An arginine on one helix of the target, a TPR-like protein from the fungal group Leotiomyceta, offered a binder both a positive charge and a long hydrocarbon stem. Beside it lay a greasy patch of valine, methionine and leucine, bordered by glutamates and more arginines. The binder was a nanobody, and each candidate was made by mutating the best version so far, the working design. All structures and binding outcomes here were predicted by computer, and none was measured in an assay.

Target sequence: GAEHTSTLDTVNNLGNLYSNQGKMAEAEEMYVRALRGKEKAWGAEHTSTLATVNNLGSLYKIQGKLAEAEVMYLRALRGYEKLSWASPTRIESLKESLLSVRQQL

Starting nanobody: EVQLVESGGGVVQPGGSLRLSCAASGFNIENYFLYWYRQAAGIERELIASIDPDGDAAYVDSVKGRFTISRDNSENTMYLQMNSLRAEDTGLYYCAAVDIYIILGGYYWGQGTLVTVSS

Modelled complex:
């Protein structure tokens, strides 16, 4: 329900907070927890799930975990590309992120 | 049982070529990222090449232009063509696979195949 959805978004937002504080391990834990919950609630390709996947990609990129970042960005990209209503701007941003990670490999 | 099995390693002179294979069983590689890592003695395993489910490849600078990663989903196998080999390419070569949807499951790993480049 809405409270379950709100809890998972709160966990994701804690991940954002920890990432901004440079607390990378704590950020990852929050994002992974949010991701697992969102996958169970809405599935792997729901926009809220994909947003958390994108956040993990960015966190892994910051940490220099380029293989992990590549996986997350491609997952998010493929998911958004399946949605007929997905923003072209979001899709292009993900393509740029994926290419950037691959160039740094 | 899930397995990745590398083959094709051996001893080769500098400037020579080898082709490594990574055969998967127990799962289909179709939706997996596939990787080659190598490990020189006393050094941590390093990523050298990746290939995504769509066949798009990426390489670290030290192997660009010399190594080519490829996949054959119908044979459930990944390859690494290694040309212009150098002494610093000596090491254990591991293949790895990760499902783009199962991030907590970690990587599937092979056991490694040894490549020795010596004059």
């Amino acid at each position: 329900g809405a409270e379950h959805t709100s809890t998972l978004d709160t966990v994701n937002n804690l991940g954002n907070l920890y990432s901004n504080q440079g607390k990378m391990a704590e950020a990852e834990e929050m994002y992974v927890r949010a991701l697992r919950g969102k996958e169970k609630a809405w599935g792997a390709e729901h926009t809220s799930t994909l947003a958390t996947v994108n956040n993990l990609g960015s966190l892994y990129k910051i940490q220099g975990k380029l293989a992990e970042a590549e996986v997350m960005y491609l997952r998010a990209l493929r998911g958004y590309e399946k949605l007929s209503w997905a923003s072209p701007t979001r899709i292009e941003s993900l393509k740029e992120s994926l290419l950037s990670v691959r160039q740094q490999l | 049982e899930v397995q990745l099995v590398e083959s094709g390693g051996g001893v080769v002179q500098p400037g020579g070529s080898l082709r490594l294979s990574c055969a998967a069983s127990g799962f289909n590689i179709e939706n997996y990222f596939l990787y080659w890592y190598r490990q020189a003695a006393g050094i941590e395993r390093e990523l050298i090449a990746s290939i995504d489910p769509d066949g798009d490849a990426a390489y670290v600078d030290s192997v660009k232009g010399r190594f080519t990663i490829s996949r054959d989903n119908s044979e459930n196998t990944m390859y690494l063509q290694m040309n212009s080999l150098r002494a610093e390419d000596t090491g254990l070569y591991y293949c790895a696979a990760v499902d783009i949807y199962i991030i907590l499951g970690g990587y599937y790993w092979g056991q490694g195949t040894l490549v020795t480049v010596s004059s």

Residues are numbered sequentially along each chain, and belong to the nanobody unless marked as the target's. At the start, all three binding loops made contact: CDR1 around target Val71, CDR2 around target Leu74, Arg78 and Arg102, and CDR3 from that first arginine, target Arg75, across to target Val32.

## Candidate 1

Ile102 to Ser, Leu104 to Arg and Gly105 to Leu, all in CDR3, were predicted to boost binding and were carried forward. Where glycine had made no steady contact, Leu105 nestled against target Tyr60, Glu68, Val71 and Met72, probably burying greasy surface. Arg104 kept the old leucine's contact with target Val32 and added a salt bridge to target Glu29, though it brought a like charge near target Arg36. Ser102 only grazed the target. No single mutation could be credited.

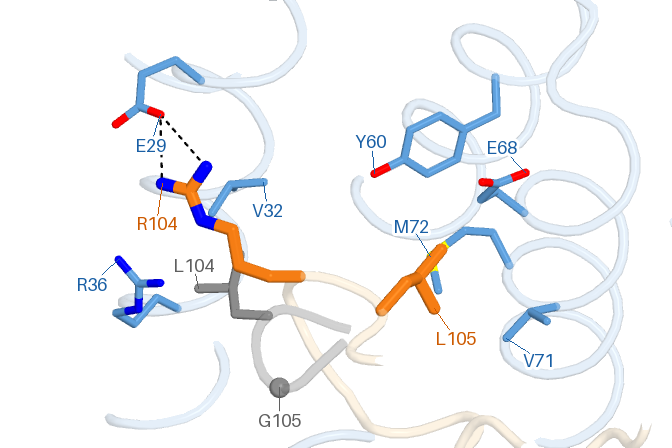
Leu104 to Arg and Gly105 to Leu, with old side chains gray, new ones orange, and target residues including Glu29, Tyr60 and Met72 blue. In every panel, a dashed line is a polar contact in that particular model; the description keeps to bonds found in a majority of the models.

## Candidate 2

With Phe33 to His and Tyr35 to Thr in CDR1, computed binding went down. Phe33 had rested on target Glu70, Val71 and Leu74, whereas histidine hydrogen-bonded to the glutamate and let go of the leucine. The short Thr35 lost tyrosine's packing and backbone hydrogen bond at target Ala67. The new polar contact apparently did not cover these losses.

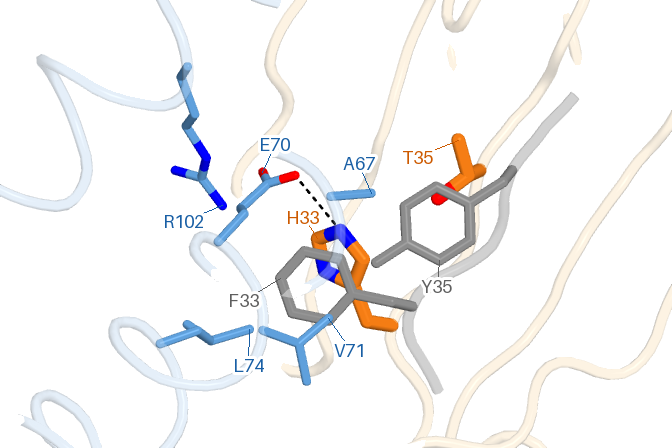
Phe33 to His and Tyr35 to Thr beside target Ala67, Glu70, Val71 and Leu74.

## Candidate 3

Tyr59 to Ile, Ile103 to Arg and Leu105 to Asn were expected to hurt. Position 59 in CDR2 had little contact to lose. Arg103 formed a salt bridge with target Glu39, but gave up target Leu35 and put positive charge beside target Arg36. Polar Asn105 kept none of leucine's contacts, suggesting that this surface preferred hydrocarbon.

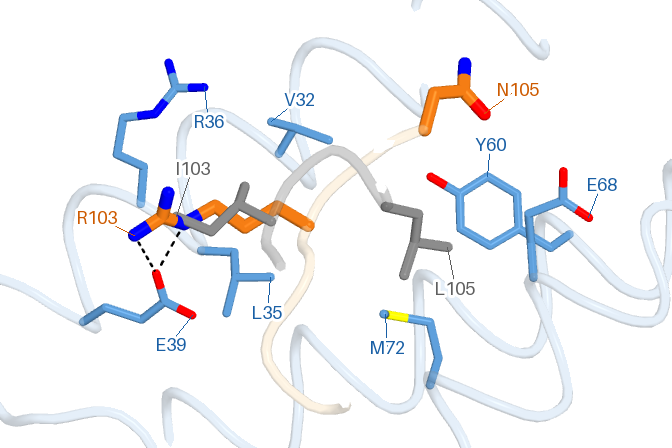
Ile103 to Arg and Leu105 to Asn with target Leu35, Arg36, Glu39, Tyr60 and Met72.

## Candidate 4

Phe33 to Trp with Ile103 to Met was predicted to be severely damaging. The complex could not be modelled reliably, so the new contacts were unknown. Tryptophan may have been too large for phenylalanine's place against the helix.

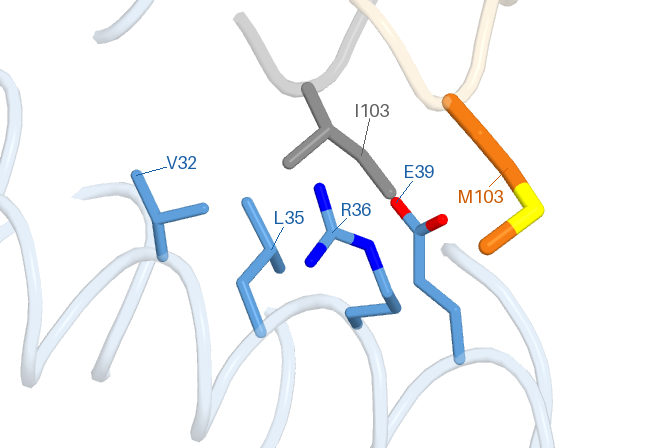
Ile103 to Met, laid onto the working design's pose, near target Val32, Leu35, Arg36 and Glu39.

## Candidate 5

The pair Asp52 to Gly and Arg104 to Gly was inferior by the score. The glycines removed salt bridges to target Arg102 and Glu29, along with packing on target Leu74 and Val32. In CDR2, Asp54 and Asp56 paired with target Arg102 instead, but Asp54 abandoned target Arg78.

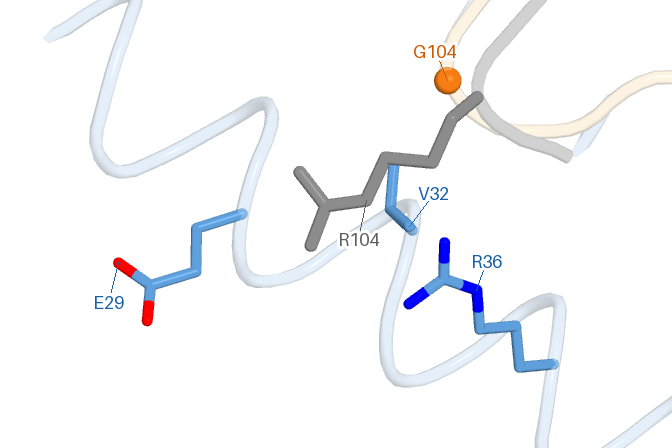
Arg104 to Gly opposite target Glu29, Val32 and Arg36.

## Candidate 6

After Asp99 to Glu, Ile100 to Tyr and Ile103 to Val in CDR3, computed binding fell sharply. Position 99 stayed peripheral. Tyr100 lay on target Leu74 and Arg75 instead of target Val71, while Pro53 and Tyr101 lost their packing on that same pair, perhaps crowded out by the ring. The shorter Val103 no longer reached target Glu39.

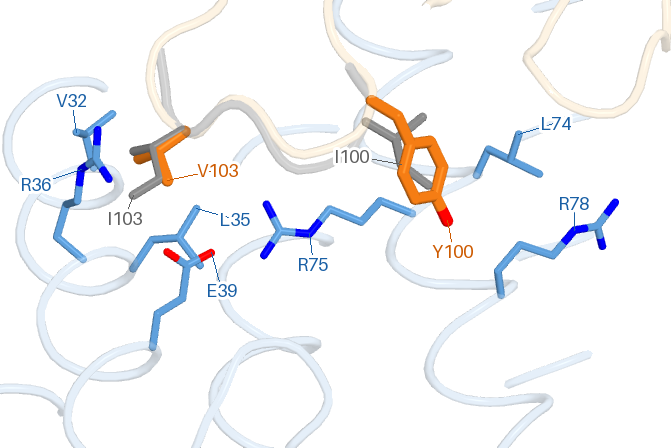
Ile103 to Val and Ile100 to Tyr with target Leu35, Glu39, Leu74 and Arg75.

## Candidate 7

Phe33 to His, Asp56 to Trp and Ile103 to Trp were predicted to diminish binding greatly. No dependable arrangement emerged. A bulky ring may have fitted poorly where Ile103 had met target Leu35, Arg36 and Glu39, but either other mutation could have contributed.

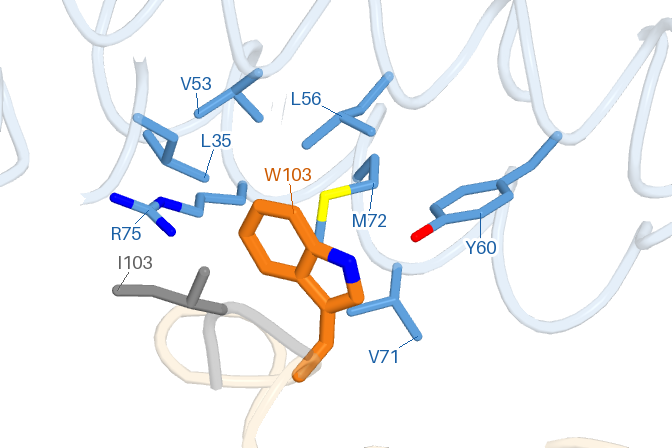
Ile103 to Trp, overlaid on the working design's pose, among target Leu35, Leu56, Tyr60 and Met72.

## Candidate 8

Phe33 to Trp, Ser50 to Thr and Asp99 to Arg were expected to hurt badly. Ser50 had hydrogen-bonded to target Glu70, but the new model was too uncertain to show what became of that bond. As in candidate 4, tryptophan at 33 was a suspect.

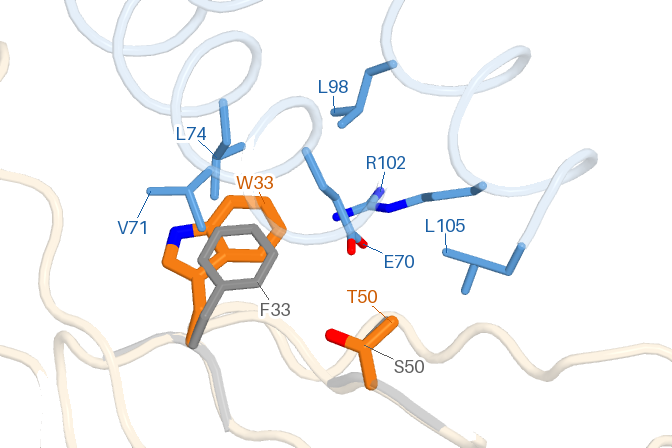
Phe33 to Trp and Ser50 to Thr, placed on the working design's pose, by target Glu70, Val71 and Leu74.

## Candidate 9

Phe33 to Met, Pro53 to Leu and Tyr59 to Asn were predicted to be tolerated, with no real gain, and were not kept. Methionine, flexible and nonpolar, covered the same target residues as phenylalanine, suggesting that an aromatic ring was not essential. Leu53 leaned on target Arg78 instead of target Leu74, and position 59 remained marginal.

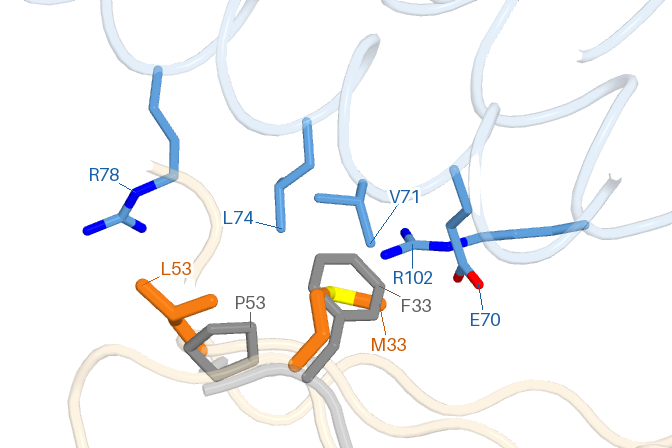
Phe33 to Met and Pro53 to Leu with target Glu70, Val71, Leu74 and Arg78.

## Candidate 10

Phe33 to Asn with Tyr101 to Ser was far inferior by the score. Small, polar Asn33 held only target Val71, and Pro53 also slipped off target Leu74. Ser101 made a backbone hydrogen bond to target Arg75 in place of tyrosine's packing. Both mutations probably left less surface buried.

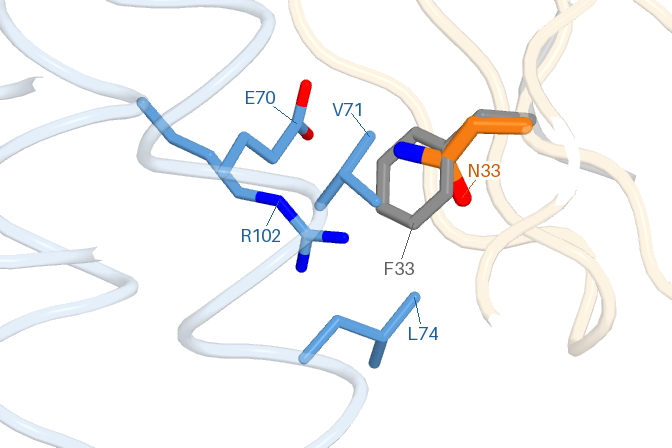
Phe33 to Asn facing target Glu70, Val71 and Leu74.

## Candidate 11

With Asn28 to Thr in CDR1 and Tyr107 to Lys in CDR3, computed binding went up, and this became the working design. The contacts did not explain the gain: position 28 had no steady partner before or after, and Lys107 merely brushed target Glu68. Elsewhere Ile103 picked up target Val32, while the hydrogen bond to target Ala67 and packing on target Leu105 disappeared.

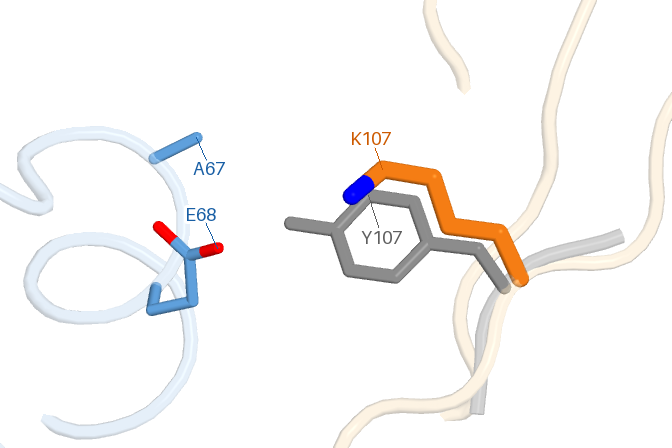
Tyr107 to Lys near target Ala67 and Glu68.

## Candidate 12

Asn31 to Asp, Asp56 to Thr and Val98 to Ile were predicted to diminish binding. Locally they looked attractive: Asp31 formed a salt bridge with target Arg78, Thr56 settled on target Arg102, and Ile98 retained target Val71. Lys107 also paired with target Glu68. However, Tyr101 lost target Ala44 and its hydrogen bond to target Glu45, which may have outweighed the gains.

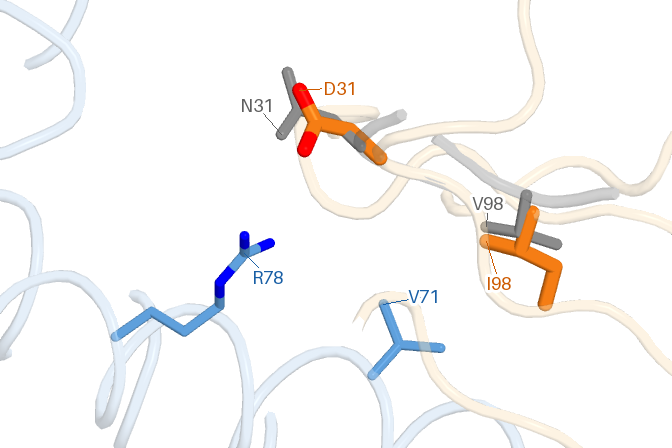
Val98 to Ile and Asn31 to Asp with target Val71 and Arg78.

## Candidate 13

Asp56 to Thr, Ala58 to Thr and Asp99 to Glu were expected to help, and all joined the working design. Thr56 rested on target Arg102, which aspartate had only skimmed, while position 58 moved from that arginine to target Leu105. Threonine's methyl group plausibly suited both surfaces. Glu99 made little contact, though neighbouring Ile100 shifted from target Val71 to target Leu74 and Arg75. Thr56 and Glu99 had each appeared in losing candidates, so neither guaranteed a gain.

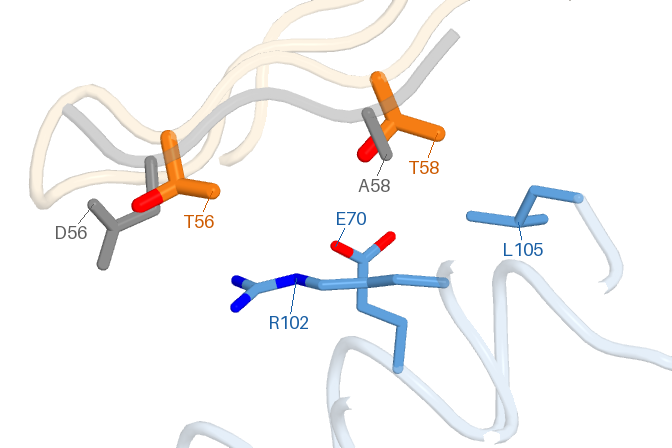
Ala58 to Thr and Asp56 to Thr beside target Glu70, Arg102 and Leu105.

## Candidate 14

Tyr35 to Val, Asp52 to Tyr and Ile100 to Trp sent computed binding steeply down. The nanobody could not be placed with confidence. Tyrosine lacks the charge that had paired Asp52 with target Arg102, and the large new rings may have competed for room around target Leu74.

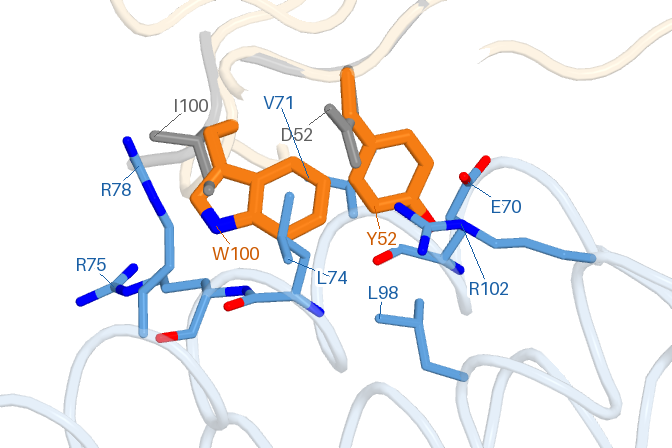
Asp52 to Tyr and Ile100 to Trp, laid onto the working design's pose, around target Leu74, Arg75 and Arg102.

## Candidate 15

Ser50 to Asp, Asp54 to Ser and Leu105 to Phe were predicted to be highly damaging. Without a trustworthy complex, the old contacts offered the only clues. Asp50 would put negative charge near target Glu70, Ser54 could not keep the salt bridge to target Arg78, and phenylalanine might overfill leucine's niche.

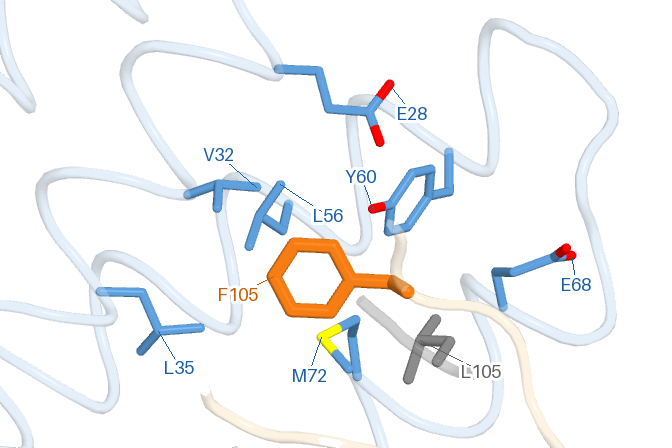
Leu105 to Phe among target Leu35, Tyr60, Glu68 and Met72.

## Candidate 16

Tyr35 to Asn with Asp52 to Leu was markedly inferior by the score, and its binding geometry was unresolved. Tyr35 made only light contact by this stage, so suspicion fell on position 52, where leucine offered no charge for target Arg102.

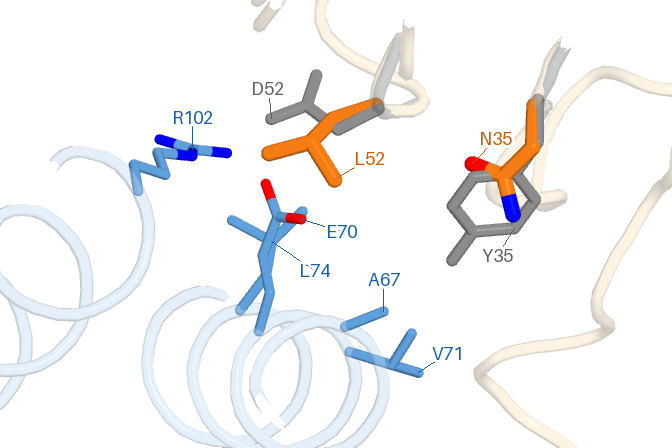
Asp52 to Leu and Tyr35 to Asn, overlaid on the working design's pose, with target Ala67, Leu74 and Arg102.

## Candidate 17

Phe33 to Met, Pro53 to Trp and Thr58 to Lys were expected to hurt substantially. Met33, tolerated earlier, this time missed target Glu70. Trp53 spread onto target Arg78, whose salt bridge with Asp54 broke, and Lys58 left target Leu105 to sit against the like-charged target Arg102. Bulk and repulsion in CDR2 were plausible causes.

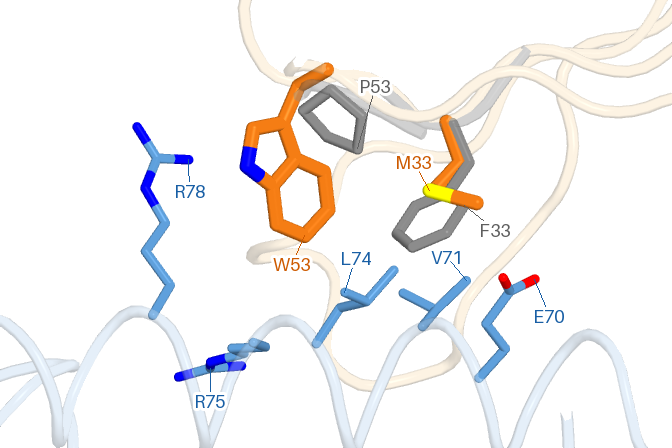
Phe33 to Met and Pro53 to Trp against target Glu70, Val71, Leu74 and Arg78.

## Candidate 18

With Thr56 to Ile, Ile100 to Tyr and Ile103 to Val, computed binding dropped a long way. Ile56 loosened from target Arg102, and Val103 again fell short of target Glu39. Tyr100 added target Arg78, but Tyr101 lost target Ala44 and Glu45. As in candidate 6, broader contact at 100 came with losses next door.

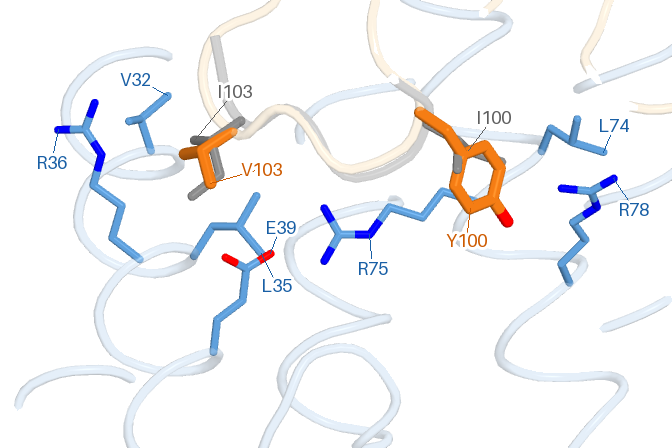
Ile103 to Val and Ile100 to Tyr near target Leu35, Glu39, Arg75 and Arg78.

## Candidate 19

Asp52 to Tyr and Ile100 to Trp were predicted to diminish binding drastically, again with no reliable placement. This repeated candidate 14 with Tyr35 intact, so the pair sufficed for the predicted damage, although their separate shares remained unknown.

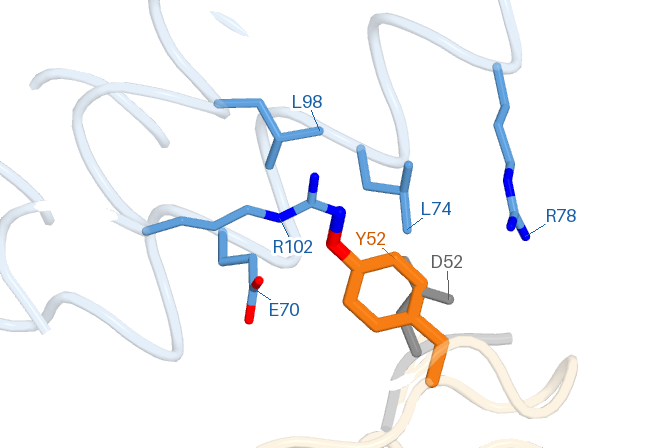
Asp52 to Tyr, placed on the working design's pose, by target Glu70, Leu74, Arg78 and Arg102.

## What the predictions favored

Candidate 13 was the best overall, far superior to the start by the score and with a confidently predicted interface. It combined the mutations of candidates 1, 11 and 13.

Final nanobody: EVQLVESGGGVVQPGGSLRLSCAASGFTIENYFLYWYRQAAGIERELIASIDPDGTATYVDSVKGRFTISRDNSENTMYLQMNSLRAEDTGLYYCAAVEIYSIRLGKYWGQGTLVTVSS

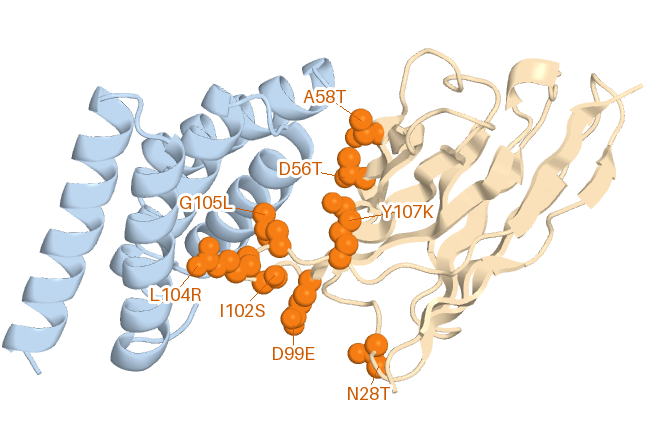
The whole final complex, with the target pale blue, the nanobody pale orange and side chains that differ from the start as orange spheres.

The predictions favored nonpolar side chains of moderate size against the target's helices: Phe33, or possibly methionine, on target Val71 and Leu74; Pro53 and Ile100 around target Leu74; Ile103 by target Leu35; and Leu105 against target Tyr60 and Met72. Tyr101 covered target Arg75 and hydrogen-bonded to target Glu45. Around this core they favored complementary charges, with Asp52, Asp54 and Arg104 meeting target Arg102, Arg78 and Glu29 respectively, plus compact threonines at 56 and 58.

Because mutations always came in groups, the warnings for single positions are inferences. The predictions went against tryptophan at 33, 53 or 103, aromatic rings at 100 or 105, polar replacements at 33 or 105, and shorter side chains at 101 or 103. They also went against lysine beside target Arg102, and against every candidate that gave up Asp52.